Biochemist: The target is a PqqD family protein from Bacteroidales, and the site spans helices, strands and nearby loops. Our binder is an antibody Fv.

Target: MKIDNNYKLRDIAGECIVVNQGTEQVSMTRIISLNESARTLYEALQGKDFETEDAAKVLVDTYQISQEQALTDAAKWISGLQKCGIIE

Starting Fv: VH: QVQLVQSGAEVKKPGSSVKVSCKASGGTFYDARISWVRQAPGQGLEYLGYIETLRGTTRYNQKFKGRVTITADKSTSTAYMELSSLRSEDTAVYYCARNGDFYEYYTHLAYWGQGTMVTVSS VL: DVVMTQSPLSLPVTLGQPASISCRSSQSLELLPGYYNLYWFQQRPGQSPRRLIYKASNRSSGVPDRFSGSGSGTDFTLKISRVEAEDVGVYYCMQSREFPYTFGQGTKLEIK

Modelled complex:
Amino acid sequence: MKIDNNYKLRDIAGECIVVNQGTEQVSMTRIISLNESARTLYEALQGKDFETEDAAKVLVDTYQISQEQALTDAAKWISGLQKCGIIE
Amino acid sequence: QVQLVQSGAEVKKPGSSVKVSCKASGGTFYDARISWVRQAPGQGLEYLGYIETLRGTTRYNQKFKGRVTITADKSTSTAYMELSSLRSEDTAVYYCARNGDFYEYYTHLAYWGQGTMVTVSS
Amino acid sequence: DVVMTQSPLSLPVTLGQPASISCRSSQSLELLPGYYNLYWFQQRPGQSPRRLIYKASNRSSGVPDRFSGSGSGTDFTLKISRVEAEDVGVYYCMQSREFPYTFGQGTKLEIK
Repeated sequence: MKIDNNYKLRDIAGECIVVNQGTEQVSMTRIISLNESARTLYEALQGKDFETEDAAKVLVDTYQISQEQALTDAAKWISGLQKCGIIE
Repeated sequence: QVQLVQSGAEVKKPGSSVKVSCKASGGTFYDARISWVRQAPGQGLEYLGYIETLRGTTRYNQKFKGRVTITADKSTSTAYMELSSLRSEDTAVYYCARNGDFYEYYTHLAYWGQGTMVTVSS
Repeated sequence: DVVMTQSPLSLPVTLGQPASISCRSSQSLELLPGYYNLYWFQQRPGQSPRRLIYKASNRSSGVPDRFSGSGSGTDFTLKISRVEAEDVGVYYCMQSREFPYTFGQGTKLEIK
């Protein structure tokens, strides 16, 4: 799996927002905004080929949560961003 | 799916404190924003404050500064709101609410608890 | 604090007809061009509030498409294209551009 390189993170008025670099303006589509752990995953995995287990390891190493919780949260992160077209 | 379940109704005397719980399920609690909102009988909504559970960061409406304490216990997926020095004007339904999921995080008050009635009377 | 002013405060509507609720803020709610920190909530009698609209125009999951939000800057509108009996309740706008977040006074929608 891979994050689409056209999507970049921006900090705007204290909100972490995912922006499509291929458009010069925010589209009328859904706003994608990330909490801290989701941002950590994005920054760690952008530009890499990865699997769910790679994302879960980032969460375990960073936040000392259980492997089971990390796998569940990583799967939700991947599924949510795939639905938005951000992860391919 | 995210569900928020609050503790039961309470009757309190002026000058005492109340602590309302909000147990979350179906979402990622360790990195969430839990907000507290109240509604006096027949009145509108009033924002009290929030906690961000990852680091325990809190922010309080200055109207309640010094009387409101918001905490979270990640091991039980439960947030708490404590209101001290109760007055009759604090009689209200107290709601917890959560921001959107990790990819809609700055979409506030997406999920609501059922509310907890707090009655302050002598 | 940002003041949120709703109108009307009472809205009797005939079943099946459209309804429109206005919300005005004391300052701009713009986060980005086209994106506003404005929310709409519905509170049915005896129930918790339910979020209908976030960021001025985005419907929350499970909200019927007869609900729509629009507006910009300081002026925002919630529309219900065809009012149904289940729409009875109080509607609140809220801003999240500045802390503390503040609500409008509410608009009570009734079927006449």

Structural biologist: Every structure and outcome here is a computed prediction, not a measurement. HC and LC mark the antibody's heavy and light chains, and unmarked residues are the target's. Numbering is sequential along each chain. We compare each candidate with the current lead, initially this Fv, and keep its mutations only if it does better.

Biochemist: Would HC Asp31Tyr/Tyr105Lys with LC Tyr35Thr mature affinity?

Structural biologist: HC Asp31 hydrogen-bonds to Asn35, Ser37 and the Glu36 backbone, HC Tyr105 pairs backbones with Ser33, and LC Tyr35 rests on Ile31. Predicted affinity erodes sharply. No reliable pose emerges, so contacts cannot explain why.

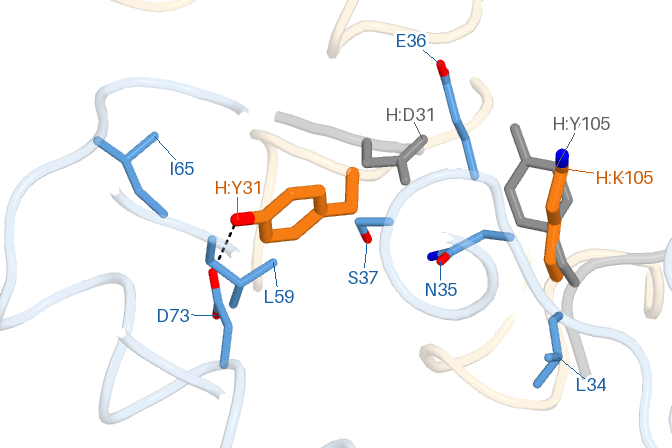
HC Asp31Tyr/Tyr105Lys near Asn35 and Ser37, with old side chains gray, new ones orange and target residues blue. Throughout, dashed lines are the polar contacts of just the one model drawn; the description keeps to bonds found in a majority of the models.

Biochemist: Up, down or flat after HC Asp31Gln/Tyr103Asn/Tyr105Val?

Structural biologist: Beyond those contacts, HC Tyr103 touches Gly80 and pairs backbones with Ser33. Predicted binding goes far down. HC Gln31 keeps only Ser37, HC Asn103 moves to Lys76, and HC Val105 grazes Arg30. Lost hydrogen bonds to Ser33 and Asn35 probably contribute.

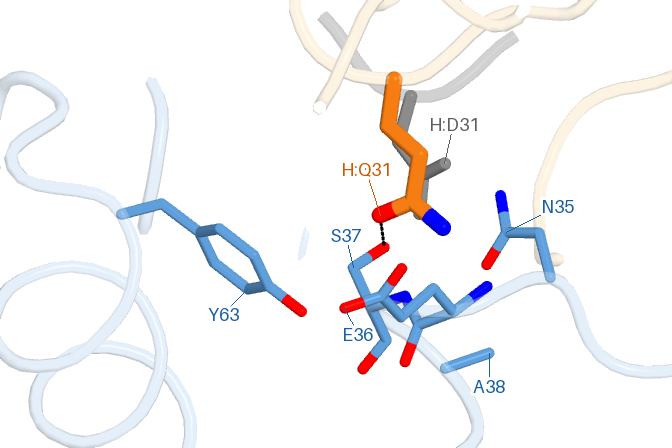
HC Asp31Gln beside Asn35, Glu36 and Ser37.

Biochemist: Does HC Tyr106His with LC Leu31Arg strengthen binding?

Structural biologist: The tyrosine contacts Glu15 and Ser33, the leucine Ile12, Ala13 and Glu15. Modelled binding gets weaker. The histidine keeps only Ser33 packing, while the arginine bonds to Ala13 and Glu15 but leaves Ile12. Its new salt bridge may not repay the lost packing.

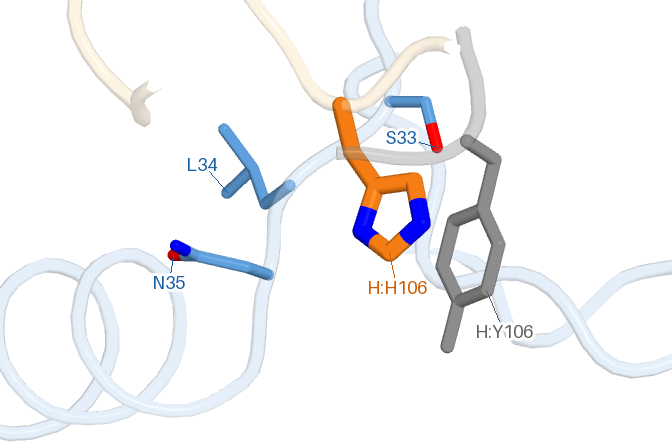
HC Tyr106His near Ser33, with the old binder overlaid on the new pose.

Biochemist: Is HC Phe102Asp/Tyr106Phe a gain in affinity?

Structural biologist: HC Phe102 lies against Ala38 and Lys76, and HC Tyr106 against Glu15 and Ser33. Predicted affinity falls. HC Phe106 still holds Ser33, but the aspartate finds no stable partner, plausibly because a small carboxylate cannot replace a ring against these helices.

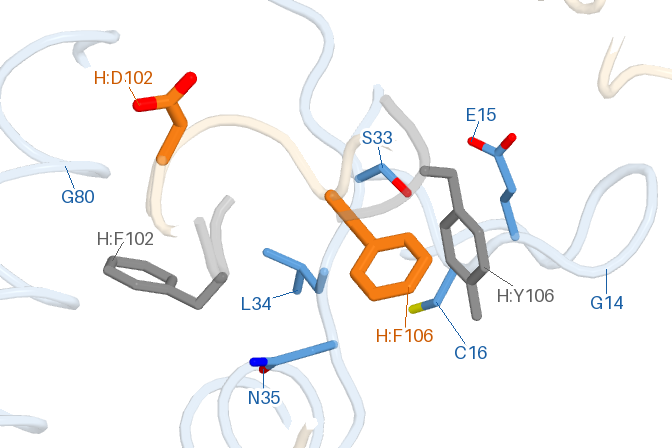
HC Phe102Asp/Tyr106Phe with Glu15, Ser33 and Asn35.

Biochemist: Would HC Asp31Arg/Tyr105Leu with LC Tyr35Val count as affinity-maturing?

Structural biologist: The originals hold the Asn35 to Ser37 stretch, Ser33 and Ile31, respectively. Computed affinity erodes badly, and the pose shifts. The valine keeps Ile31, but the leucine only brushes the strand, and the arginine trades a hydrogen-bond network for a salt bridge to Asp73, probably a poor exchange.

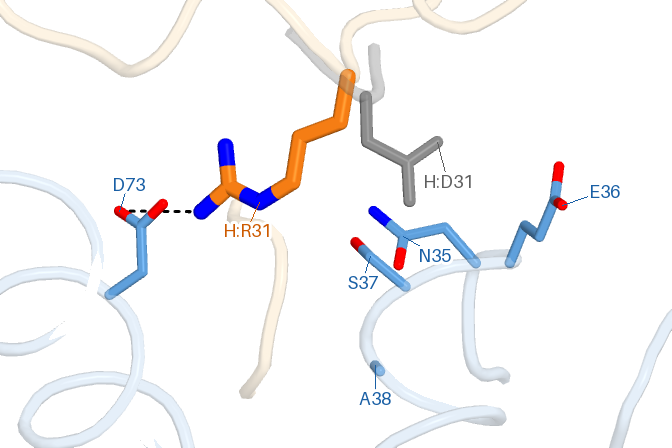
HC Asp31Arg with Asn35, Ser37 and Asp73.

Biochemist: Which way does binding go after HC Arg55Phe/Phe102Tyr with LC Lys55Phe?

Structural biologist: HC Arg55 and LC Lys55 form salt bridges with Glu36 and Glu15, and HC Phe102 meets Ala38 and Lys76. The prediction is down. The pose moves, and of the new rings only HC Phe55 holds a contact, with Glu36. Losing both charge pairs likely matters.

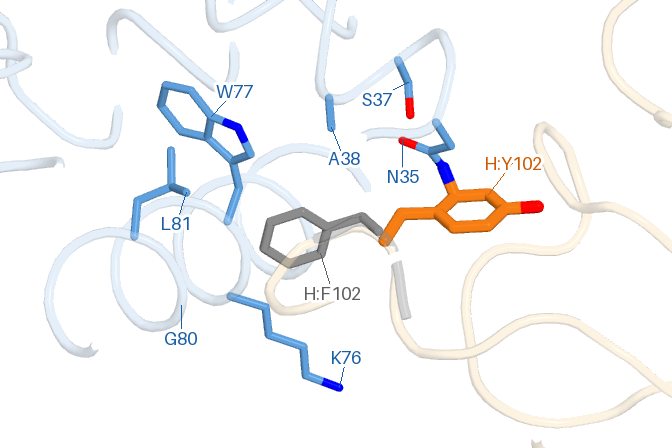
HC Phe102Tyr near Ala38, Lys76 and Trp77.

Biochemist: Is binding stronger with HC Tyr105Phe and LC Gly34Asn/Tyr35Val?

Structural biologist: HC Tyr105 bonds to Ser33 and leans on Leu34 and Asn35, LC Tyr35 touches Ile31, and LC Gly34 has no partner. Yes, predicted binding strengthens, making this the current lead. The contacts are essentially unchanged and don't explain the gain.

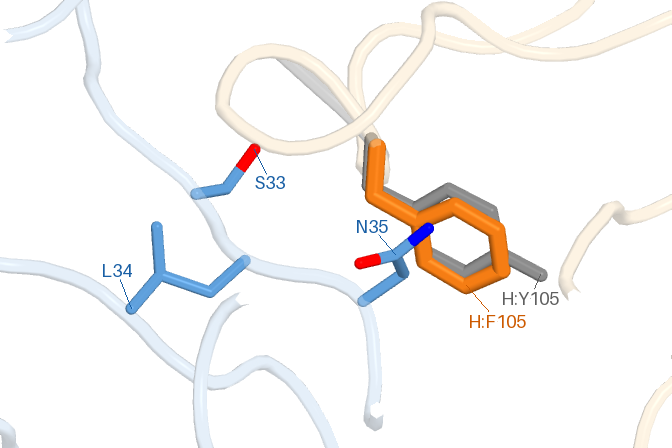
HC Tyr105Phe alongside Ser33, Leu34 and Asn35.

Biochemist: Does HC Thr28Arg/Phe102Gln/His108Asn improve affinity?

Structural biologist: The threonine hydrogen-bonds to Asp73, the phenylalanine touches Ala38, Asp73 and Lys76, and the histidine grazes Glu15. No, modelled affinity drops. The arginine pairs with Asp73, but neither amide settles on the target, and backbone bonds to Ser33 disappear. The ring may help seat the loop.

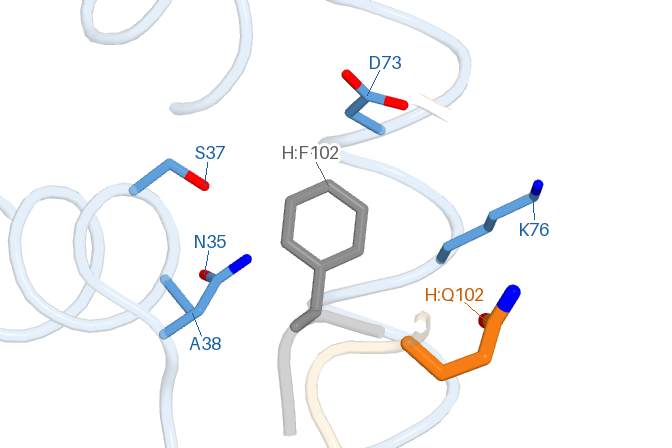
HC Phe102Gln with Ala38, Asp73 and Lys76.

Biochemist: Would HC Tyr103Asp with LC Leu31Lys be a maturing change?

Structural biologist: The tyrosine engages Ser33 and Gly80, and the leucine touches Ile12. Yes, predicted affinity matures, and this becomes the current lead. The aspartate lies against Lys76, and the lysine bonds to the Ala13 backbone. In a shifted pose, HC Phe102 reaches Trp77, and HC Phe105 sits among Ile32, Gly80, Leu81 and Cys84. That hydrophobic packing may outweigh the polar bonds lost.

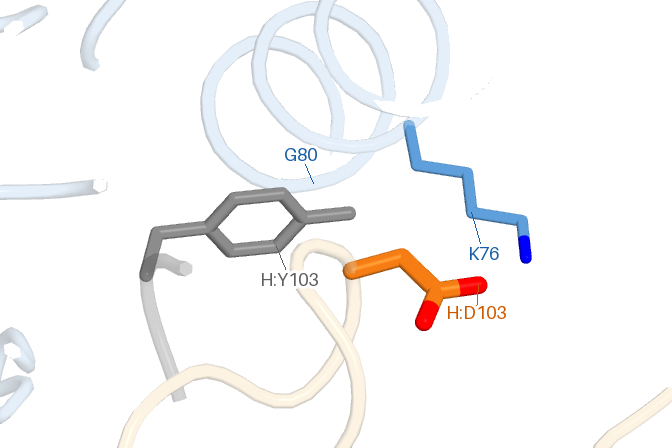
HC Tyr103Asp near Lys76 and Gly80, with the old binder overlaid on the new pose.

Biochemist: Up, down or flat for HC Tyr30Arg/Asp103Tyr/Phe105Tyr?

Structural biologist: HC Tyr30 covers Tyr63 and Ile65 and bonds to Asp73, and the others sit as just described. Expected binding goes far down. The arginine pairs with Asp73 but leaves Tyr63. HC Tyr103 takes Ile32 and Gly80 while HC Tyr105 returns to Ser33, apparently undoing the new packing.

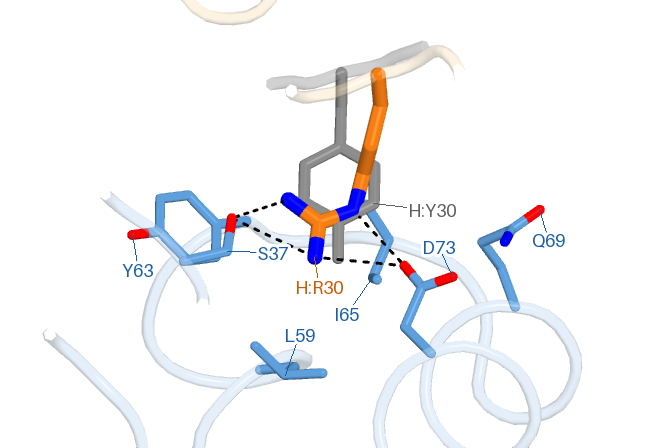
HC Tyr30Arg among Tyr63, Ile65 and Asp73.

Biochemist: Does HC Phe105Tyr with LC Asn34Gly strengthen binding?

Structural biologist: The phenylalanine occupies the patch around Leu81, and the asparagine skims Val26 and Met28. Predicted binding gets much weaker. The tyrosine only brushes Ser33 and Leu34, and the glycine has no partner. A hydroxyl probably suits that nonpolar patch poorly, though the LC mutation may contribute.

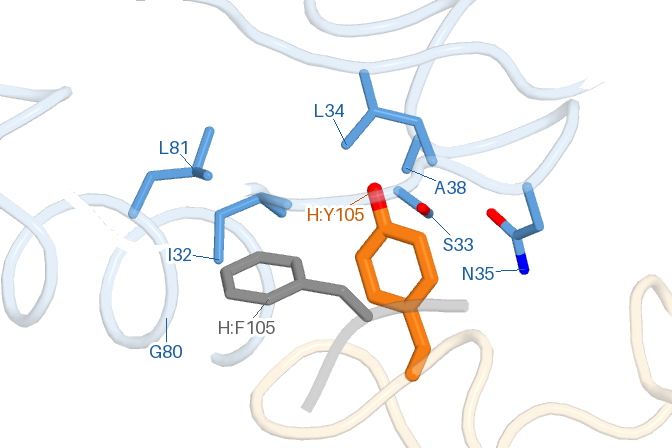
HC Phe105Tyr with Ile32, Ser33 and Leu81.

Biochemist: Is there an affinity gain from HC Thr28Pro/Asp103Ile/Phe105Asp?

Structural biologist: Those positions meet Asp73, Lys76 and the Leu81 patch, respectively. No, computed affinity falls steeply. The pose changes, with proline against Asp73, isoleucine on Gly80 and Leu81, and HC Asp105 disengaged. Burying a charge in that patch would likely be costly.

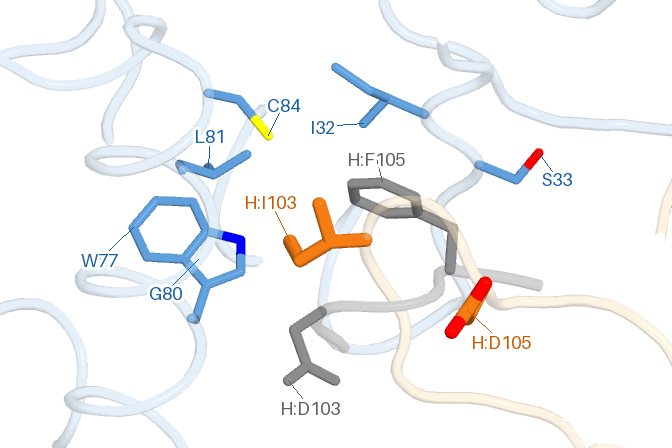
HC Asp103Ile/Phe105Asp near Gly80, Leu81 and Cys84, with the old binder overlaid on the new pose.

Biochemist: Would LC Leu32Ile/Tyr36Met mature affinity?

Structural biologist: The leucine touches Ile12 and Ile17, and the tyrosine Met28. Predicted affinity stays about flat, so the current lead stands. The isoleucine keeps both partners and adds Glu15, perhaps offsetting the loss of Met28 and of LC Lys31's hydrogen bond.

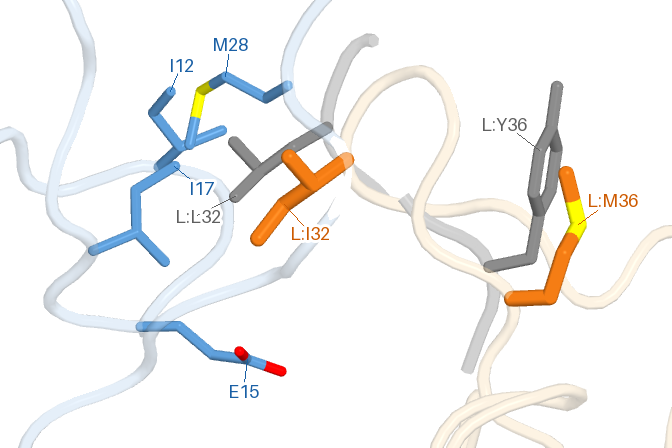
LC Leu32Ile/Tyr36Met with Ile12, Ile17 and Met28.

Biochemist: Where does binding go after LC Lys31Thr/Asn37Gly?

Structural biologist: The lysine bonds to the Ala13 backbone, and the asparagine grazes Glu15. Modelled binding goes down. The glycine makes no lasting contact, and the threonine scarcely reaches Ala13, probably being too short to keep that bond.

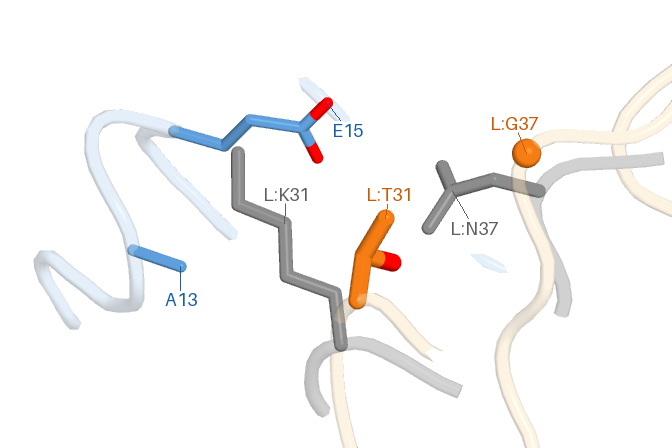
LC Lys31Thr/Asn37Gly beside Ala13 and Glu15.

Biochemist: Does HC Thr28Ser/Leu109Phe tighten binding?

Structural biologist: The threonine hydrogen-bonds to Asp73, while the leucine has no consistent target contact. Yes, predicted binding strengthens, and this is now the current lead. The serine just brushes Gln69 and Asp73, and the phenylalanine stays off the target, so contacts leave the gain unexplained.

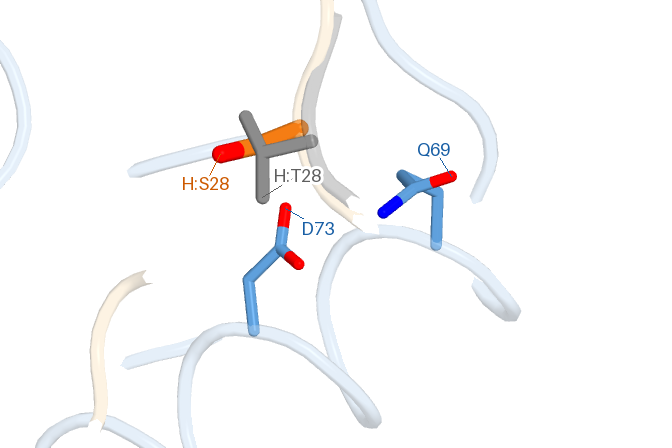
HC Thr28Ser near Gln69 and Asp73.

Biochemist: Does HC Tyr30Met with LC Asn58Ser raise affinity?

Structural biologist: The tyrosine contacts Tyr63, Ile65 and Asp73, and the asparagine has no target partner. No, expected affinity declines. The serine also stays clear, while the methionine keeps Tyr63 and Ile65 but loses Asp73. The missing hydrogen bond probably matters, although HC Ser28 gains one to that residue.

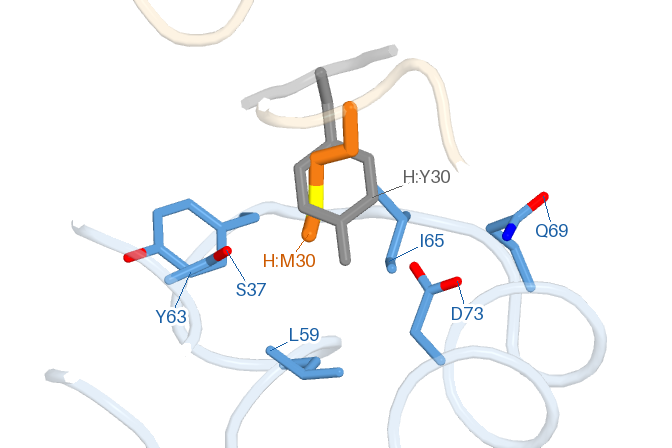
HC Tyr30Met among Tyr63, Ile65 and Asp73.

Biochemist: Which design comes out best overall?

Structural biologist: The one carrying HC Thr28Ser/Tyr103Asp/Tyr105Phe/Leu109Phe and LC Leu31Lys/Gly34Asn/Tyr35Val. It is predicted to bind far better than the start, with a confidently modelled interface.

Final Fv: VH: QVQLVQSGAEVKKPGSSVKVSCKASGGSFYDARISWVRQAPGQGLEYLGYIETLRGTTRYNQKFKGRVTITADKSTSTAYMELSSLRSEDTAVYYCARNGDFDEFYTHFAYWGQGTMVTVSS VL: DVVMTQSPLSLPVTLGQPASISCRSSQSLEKLPNVYNLYWFQQRPGQSPRRLIYKASNRSSGVPDRFSGSGSGTDFTLKISRVEAEDVGVYYCMQSREFPYTFGQGTKLEIK

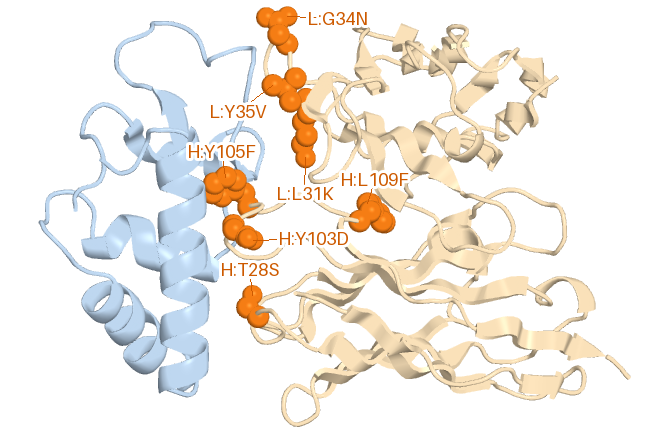
The final complex, with the target pale blue, the binder pale orange and mutated side chains as orange spheres.

Biochemist: So what does this target want from a binder?

Structural biologist: The predictions favor two phenylalanines in the third HC binding loop: HC Phe102 against Ala38, Leu41, Lys76 and Trp77, and HC Phe105 on Ile32, Gly80, Leu81 and Cys84. Beside them, HC Asp103 meets Lys76, and HC Tyr106 pairs backbones with Ser33.

Around that core, they favor a short hydrogen-bond acceptor, HC Asp31, for Asn35 through Ser37, and a ring that also donates a hydrogen bond, HC Tyr30, for Tyr63, Ile65 and Asp73. Positive HC Arg55 and LC Lys55 answer Glu36 and Glu15. The long LC Lys31 reaches Ala13, while aliphatic LC Leu32 and LC Val35 cover Ile12, Ile17 and Ile31.

They disfavor replacing HC Tyr30, HC Asp31 or HC Phe102, putting a hydroxyl or charge at HC position 105, and giving up packing or hydrogen bonds for a new salt bridge. Because the mutations come in groups, each single-position preference remains an inference.